The target is the LydA-holin antagonist from Enterobacterales.

Target sequence: MMLTPSVITTASLALAVIDRIFLQRKQVIILNLGDLIDRGRAIAFPVMFENKVKHLKGALIEYWLRDTNNPTTVINGKARTLDISKKGVNEEYLLIDKKHLTSGAWELHVRVTHGNCRWNPLYRLFPVQSHRQKSCSIQLRDV

Starting nanobody (numbered sequentially, as is the target): QVQLVESGGGLVQPGRSLRLSCAASGYTVSGKLMAWYRQAPGKQRELVASIFSAGSTYYADSVKGRFTISRDNGKNTVYLQMNSLKPEDTAVYYCNVKDLDYWGQGTQVTVSS

Computed backbone of the complex, before any changes:
Amino acid sequence: MMLTPSVITTASLALAVIDRIFLQRKQVIILNLGDLIDRGRAIAFPVMFENKVKHLKGALIEYWLRDTNNPTTVINGKARTLDISKKGVNEEYLLIDKKHLTSGAWELHVRVTHGNCRWNPLYRLFPVQSHRQKSCSIQLRDV
Amino acid sequence: QVQLVESGGGLVQPGRSLRLSCAASGYTVSGKLMAWYRQAPGKQRELVASIFSAGSTYYADSVKGRFTISRDNGKNTVYLQMNSLKPEDTAVYYCNVKDLDYWGQGTQVTVSS
């Protein structure tokens, strides 16, 4: 049986589609983004999410602020990895250092990715993501 | 000993209201993540509403605008105010605490004409 480049390409695409159907089941859903909290040197952003599986490992939380008036200005937070052994609602507090911020209108973006695990190469091809955004007004105190 | 006791369920007609209570003992609800779940016969338990440490709330789409979760730290109690009840809201309602893997007995809510 001879496999041509066209057959290999078609089979690979079919596998990618099948895998995406199985990987589209979200294990983590972002429920809400809370009001920001001033923590002195940093601003904390509460994130509420639901874990739908018993053993969630290696879920990646990424977050950033985009300037509403200058969308090319983006401030990235430090990405975090979560391991959760219990189903249910969880909360996390995401920090952004004030030294990179200016007062004004910002848009918080939070993205949770799971299935981005190096132990399962097929799972890595089609990570599942949950993304939420929220407009926020940041007011930094004067000196 | 931690104990969560749900109450306030009952049989009501559609369009009526109920207020569920989750009284905690041996556990302080202030500053804690608390949630209400419900389970209808033959269905999976689903999240209904949550109140987080900082006071932010979440509601499932099916109940948003009709249900309100609140907390009374003085009474160490979490409430679920359920307005404009529909037959689809029929379920056993449970309160749950994120910091403890504990579920109470629940309280039955039946909405039927």

All structures here are computed, so every effect on binding is a prediction rather than a measurement.

What happens when the binder receives Tyr58→Arg and Asn96→Thr? Tyr58, in CDR2, rests against the target's Leu31, while Asn96, in CDR3, has no stable contact.

Prediction: The variant scores far below the starting design, which remains the incumbent. No reliable binding pose emerges. Charged arginine may be a poor neighbor for leucine, though either substitution could be responsible.

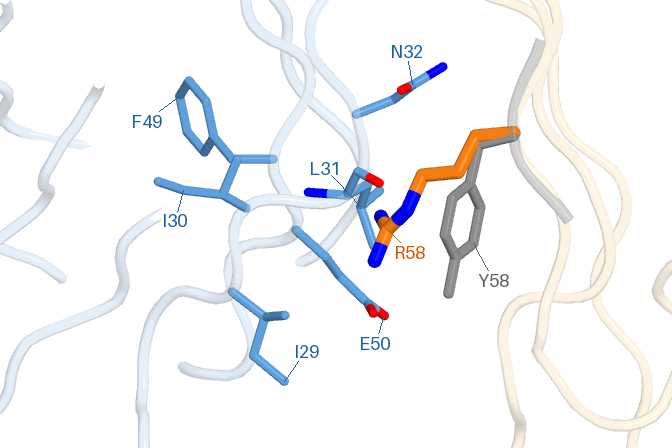
Tyr58→Arg is overlaid on the earlier pose near target Leu31 and Glu50, with old side chain gray, new orange and target residues blue. These views use one predicted model apiece and draw its polar contacts as dashes; the text counts only contacts that most of the models share.

How do the CDR2 substitutions Phe52→Glu and Ser53→Thr fare? Phe52 lies against the target's Met48, Val89 and Glu91; Ser53 hydrogen-bonds to Glu91 through both backbone and side chain.

Prediction: Predicted affinity is much lower, and the binder's placement is uncertain. Glutamate probably suffers from sitting among nonpolar groups and beside the like-charged Glu91.

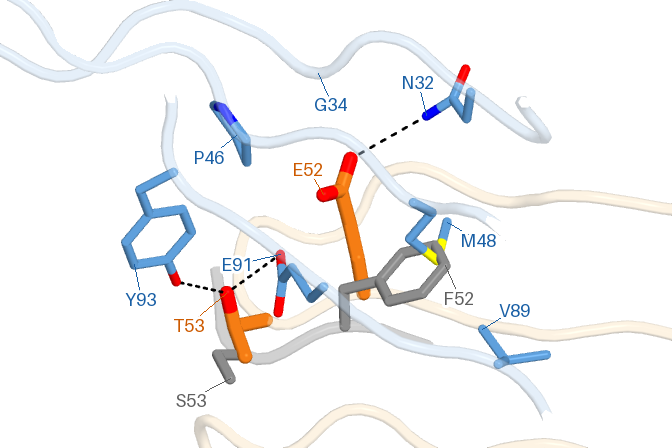
Phe52→Glu and Ser53→Thr appear with target Met48, Val89 and Glu91.

What if the same two residues change through Phe52→Met and Ser53→Val, along with Ile51→Met at a CDR2 position lacking steady contact?

Prediction: This variant outperforms the incumbent in silico and replaces it. Met52 nestles against the target's Asn32, Leu33, Gly34, Pro46, Val47, Met48 and Glu91. Val53 keeps only the backbone bond to Glu91, and Met51 grazes Met48, which the binder's Ser50 and Tyr58 now contact too. Closer nonpolar packing around Met48 may explain the gain, but no single substitution can be credited.

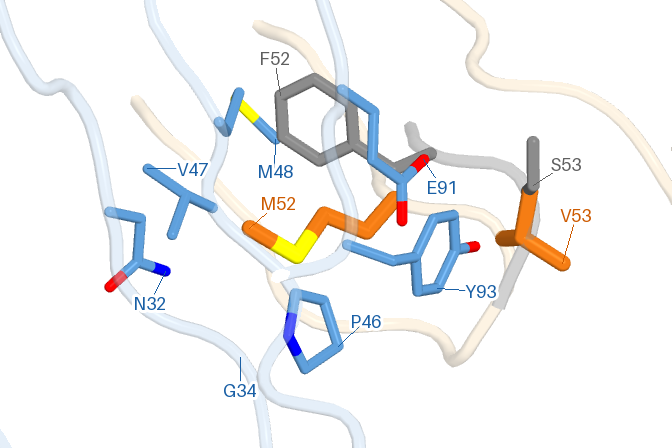
Phe52→Met and Ser53→Val are shown with target Pro46, Val47, Met48 and Glu91.

What follows from Ser56→Pro and Thr57→Asn in CDR2? Ser56 brushes the target's Asn32, Gly34, Asp35 and Met48, and Thr57's backbone hydrogen-bonds to Asn32.

Prediction: It underperforms badly in silico. Both new residues make backbone bonds to Asn32; the binder's Ala54 gains one to Asp35, and Val53 packs against Glu91. However, the binder's Leu33 and Met52 lose their packing with Glu91, and Met52 also leaves Val47. Rigid proline may reshape the loop, trading valuable packing for hydrogen bonds.

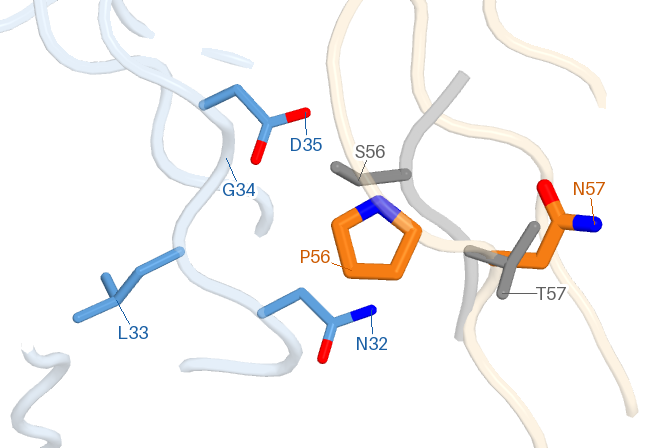
Ser56→Pro and Thr57→Asn are drawn beside target Asn32, Gly34 and Asp35.

How does Leu33→Ala in CDR1 perform with the reversions Met52→Phe and Val53→Ser? The binder's Leu33 touches the target's Met48, Val89 and Glu91, Met52 spans the patch around Met48, and Val53's backbone bonds to Glu91.

Prediction: Predicted affinity is far lower. Phe52 reaches the same residues as methionine, and Ser53 adds hydrogen bonds to Glu91 and Tyr93. But Ala33 retains only Glu91, while the binder's Leu47 loses the target's Glu50 and Tyr58 loses Met48. Shortening leucine plausibly leaves a gap that polar bonds cannot offset.

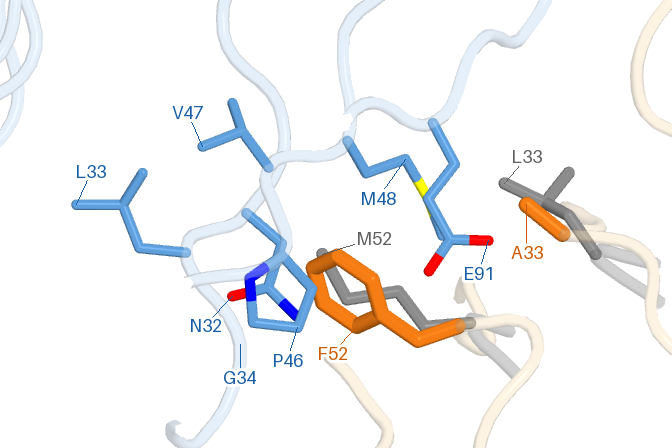
Met52→Phe and Leu33→Ala appear with target Pro46, Met48 and Glu91.

What about Met52→Phe with Lys98→Glu? Met52 covers the target's Met48 patch, and Lys98, in CDR3, leans on the target's Val89 and Asn90.

Prediction: The pair scores well below the incumbent and yields no dependable pose. Reversing the charge near the target's acidic Glu91 is a likely problem, although phenylalanine may contribute.

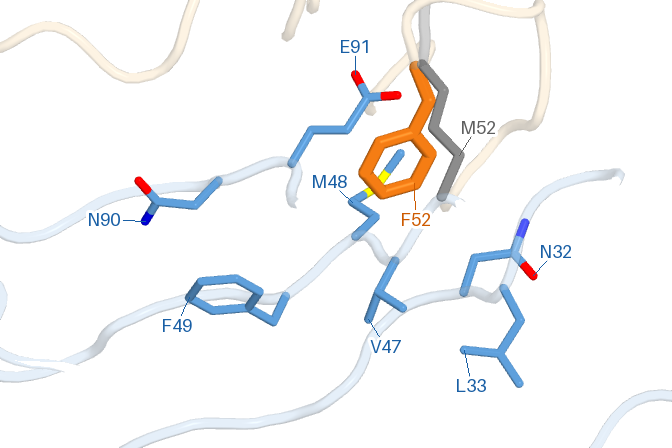
Met52→Phe is superimposed on the earlier pose near target Val47, Met48 and Glu91.

What is the effect of Ser50→Arg and Lys98→Pro? Ser50, in CDR2, meets the target's Met48, while Lys98 contacts Val89 and Asn90.

Prediction: Predicted affinity is sharply lower, with no settled binding geometry. Arginine may be too bulky for serine's space, and proline could distort CDR3.

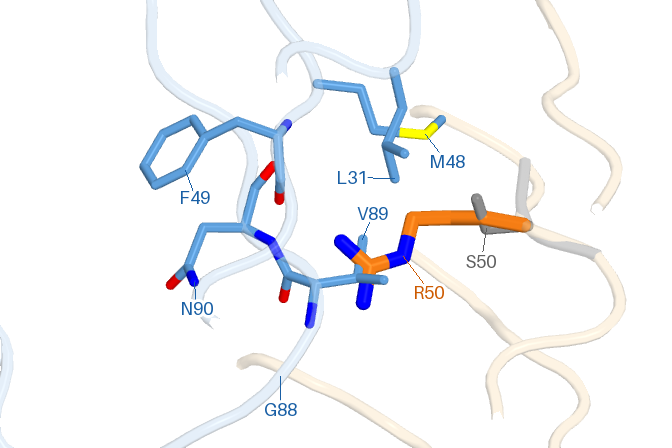
Ser50→Arg is placed on the earlier pose among target Leu31, Met48 and Val89.

How do Ser50→Asn and Tyr58→Met compare with the incumbent? Both original residues touch the target's Met48, and Tyr58 also covers Leu31.

Prediction: They underperform by a wide margin, leaving the complex poorly defined. Asparagine may crowd Met48, and methionine, though hydrophobic, lacks tyrosine's broad face and hydroxyl.

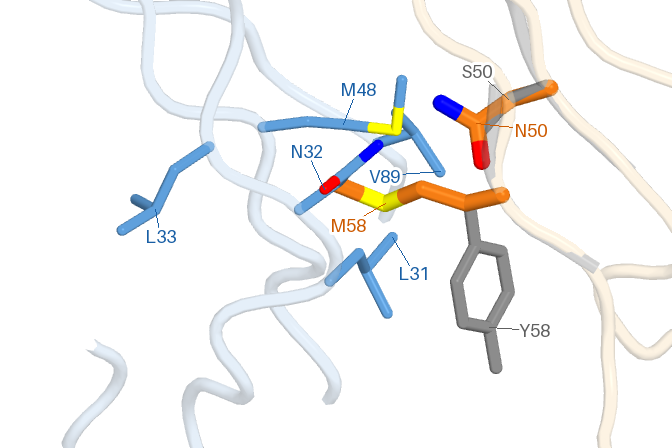
Tyr58→Met and Ser50→Asn are overlaid on the earlier pose by target Leu31 and Met48.

What do Ser50→Leu, Val53→Tyr and Lys98→Trp do together? Ser50 adjoins the target's Met48, Val53 makes a backbone bond to Glu91, and Lys98 lies along Val89 and Asn90.

Prediction: The variant scores far below the incumbent and has no credible pose. Every replacement is larger, so the combination may overfill the interface.

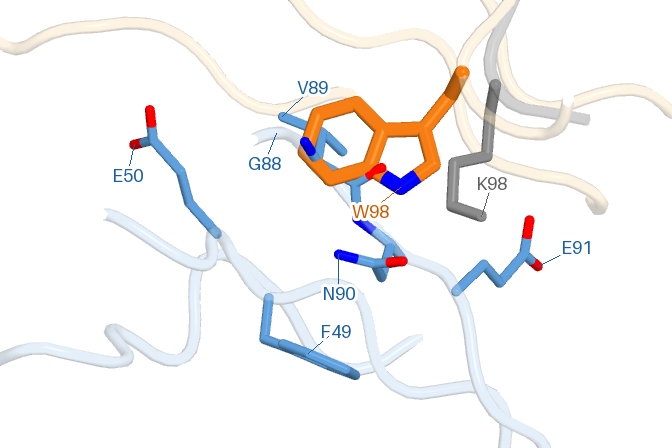
Lys98→Trp is set onto the earlier pose beside target Val89, Asn90 and Glu91.

What results from Ser50→Val and Tyr58→Thr, where serine contacts the target's Met48 and tyrosine both Leu31 and Met48?

Prediction: Predicted affinity is again much lower, and docking is uncertain. Even valine's branch may be too much at position 50, while threonine is probably too short to replace the ring.

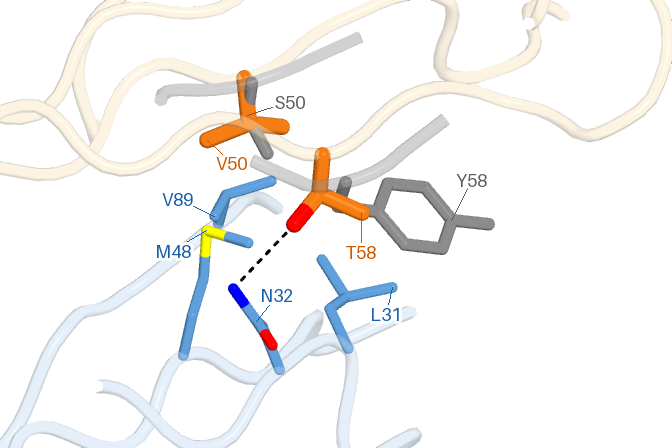
Tyr58→Thr and Ser50→Val are shown near target Leu31, Met48 and Val89.

How does the binder respond to Leu33→Gly and Thr57→Asn? Its Leu33 sits against the target's Met48, Val89 and Glu91, and Thr57's backbone bonds to Asn32.

Prediction: It underperforms heavily in silico, without a trustworthy pose. Asn57 kept that backbone bond in an earlier variant, so suspicion falls more on losing leucine's nonpolar side chain.

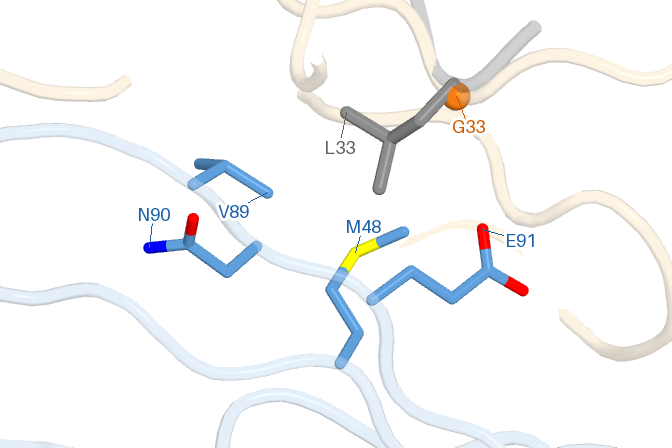
Leu33→Gly appears with target Met48, Val89 and Glu91.

What comes of Met34→Ala in CDR1 and Ala54→Gly in CDR2, at binder positions that make no steady contact with the target?

Prediction: Predicted affinity is higher, and this variant becomes the incumbent. Neither new residue gains a stable contact. Val53 now packs against the target's Glu91, while Met52 withdraws from the target's Asn32 and Leu33. These shifts do not clearly explain the gain; the loops may simply settle more comfortably.

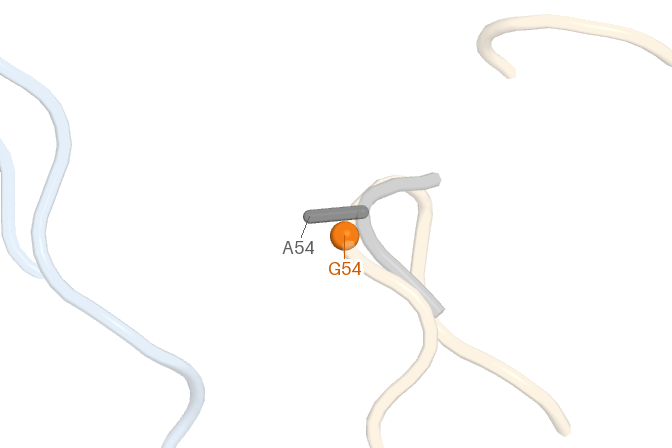
Ala54→Gly is shown with no target residue close enough to draw.

How do Ser50→Asp, Met51→Thr and Tyr58→Phe fare? Ser50 now touches the target's Met48 and Val89, Met51 skims Met48, and Tyr58 covers Leu31 and Met48.

Prediction: The trio scores far below the incumbent, and no convincing complex forms. Burying aspartate against nonpolar residues is probably costly, so this says little about whether tyrosine's hydroxyl matters.

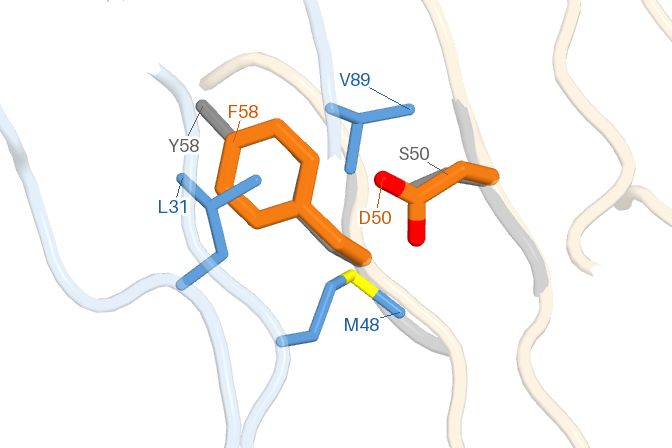
Tyr58→Phe and Ser50→Asp are superimposed on the earlier pose near target Leu31, Met48 and Val89.

What happens with Met52→Val and Tyr58→Arg? Met52 contacts the target's Gly34, Pro46, Val47, Met48 and Glu91, and Tyr58 rests on Leu31 and Met48.

Prediction: Predicted affinity is far lower, with the pose unresolved. Valine probably lacks methionine's reach, and arginine again brings charge to a nonpolar surface.

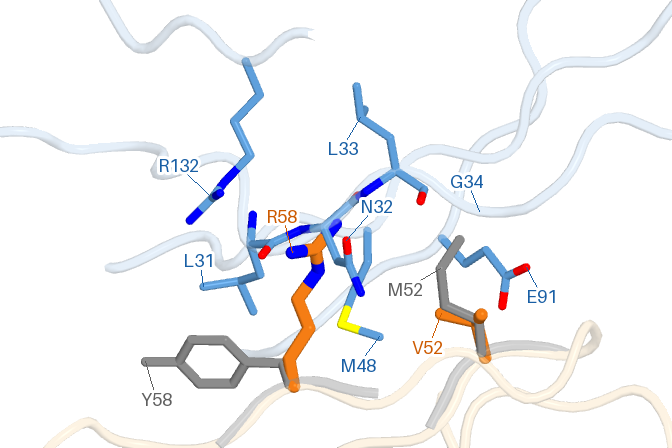
Met52→Val and Tyr58→Arg are laid onto the earlier pose by target Leu31, Met48 and Glu91.

What about Val97→Thr and Lys98→Gln in CDR3? Val97 has no lasting contact, and in this incumbent Lys98 hydrogen-bonds to the backbone of the target's Glu91.

Prediction: The pair outperforms the incumbent in silico and is carried forward. Gln98 preserves that bond and also packs against Asn90 and Glu91, although the binder's Leu33 loses Asn90. A long, neutral amide may suit the strand's exposed backbone. Thr97 stays off the target but could help indirectly.

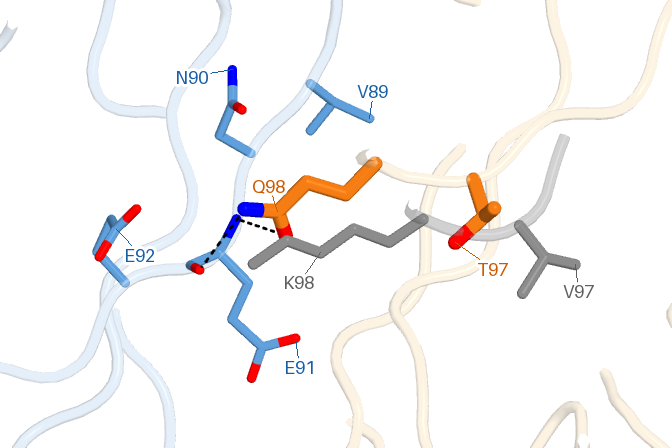
Lys98→Gln and Val97→Thr are drawn with target Val89, Asn90, Glu91 and Glu92.

How does Met52→Phe combine with Leu100→Ile and Asp101→Pro? Met52 occupies the target's Met48 patch, while the two CDR3 residues only graze the target's Lys86.

Prediction: The variant scores well below the incumbent. Phe52 keeps methionine's contacts and adds the target's Asn32 and Leu33. The backbones of Ile100 and Thr97 bond to Lys86, which Pro101 still brushes. The added contacts leave the decline unexplained, though ring or proline strain is possible.

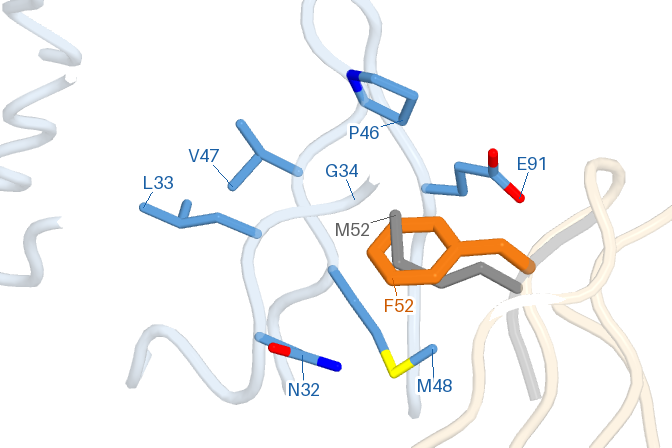
Met52→Phe appears among target Asn32, Pro46, Met48 and Glu91.

What follows from Leu33→Phe and Asp101→Ser? The binder's Leu33 fits against the target's Met48, Val89 and Glu91, and Asp101 lightly touches Lys86.

Prediction: In silico it greatly underperforms, with no reliable placement. The ring may be too large for leucine's niche, and losing a negative charge near Lys86 could also matter.

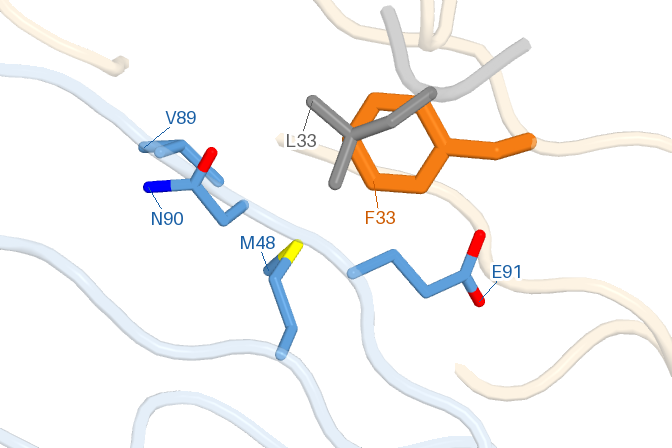
Leu33→Phe is shown beside target Met48, Val89 and Glu91.

What is the effect of Tyr58→Glu and Gln98→Thr? Tyr58 covers the target's Leu31 and Met48, while Gln98 lies against Asn90 and Glu91 and bonds to the latter's backbone.

Prediction: Predicted affinity is much lower, and the binding mode is uncertain. Glutamate likely suits the nonpolar patch poorly, and threonine may be too short to reach the strand.

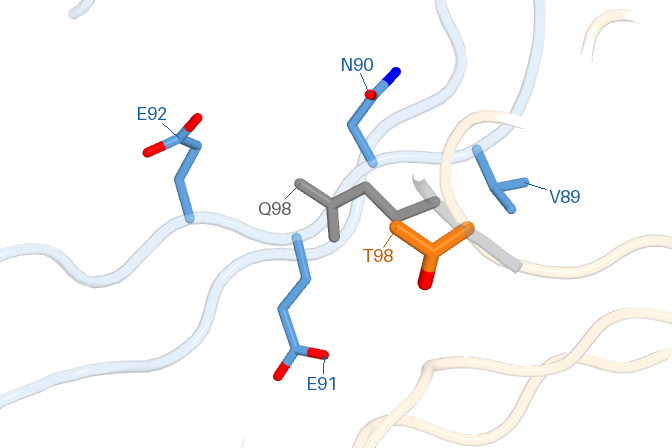
Gln98→Thr is drawn near target Asn90 and Glu91.

The best design overall carries Met34→Ala, Ile51→Met, Phe52→Met, Ser53→Val, Ala54→Gly, Val97→Thr and Lys98→Gln. It scores far above the starting nanobody, and its interface is modeled with confidence.

Final sequence: QVQLVESGGGLVQPGRSLRLSCAASGYTVSGKLAAWYRQAPGKQRELVASMMVGGSTYYADSVKGRFTISRDNGKNTVYLQMNSLKPEDTAVYYCNTQDLDYWGQGTQVTVSS

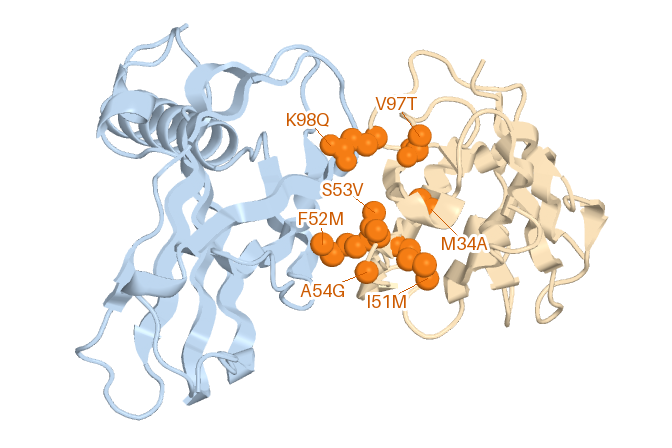
The final complex shows the target in pale blue and the binder in pale orange, with side chains that differ from the start as orange spheres.

What does this target want from a binder? The predictions favor closely fitted, uncharged side chains over its strand residues Leu31, Met48 and Val89. On the binder, that means medium-sized leucine at 33, small serine at 50, flexible methionine at 52 and broad tyrosine at 58, with framework Leu47 against the target's Glu50 and Val89.

They also favor hydrogen bonds involving backbone atoms around that patch. The binder's Tyr37 and Gln98 reach the backbones of the target's Val89 and Glu91, so position 98 appears to want a long hydrogen-bond donor. The backbones of binder Val53, Thr57 and Asp99 engage the target's Glu91, Asn32 and Lys86, respectively.

The predictions disfavor enlarging position 50, shrinking or enlarging 33, replacing Tyr58 or Met52, placing acids near Met48 or Glu91, and introducing proline into the contacting loops. Extra contacts alone do not ensure higher predicted affinity. Because every variant combines substitutions, each preference for an individual position remains an inference.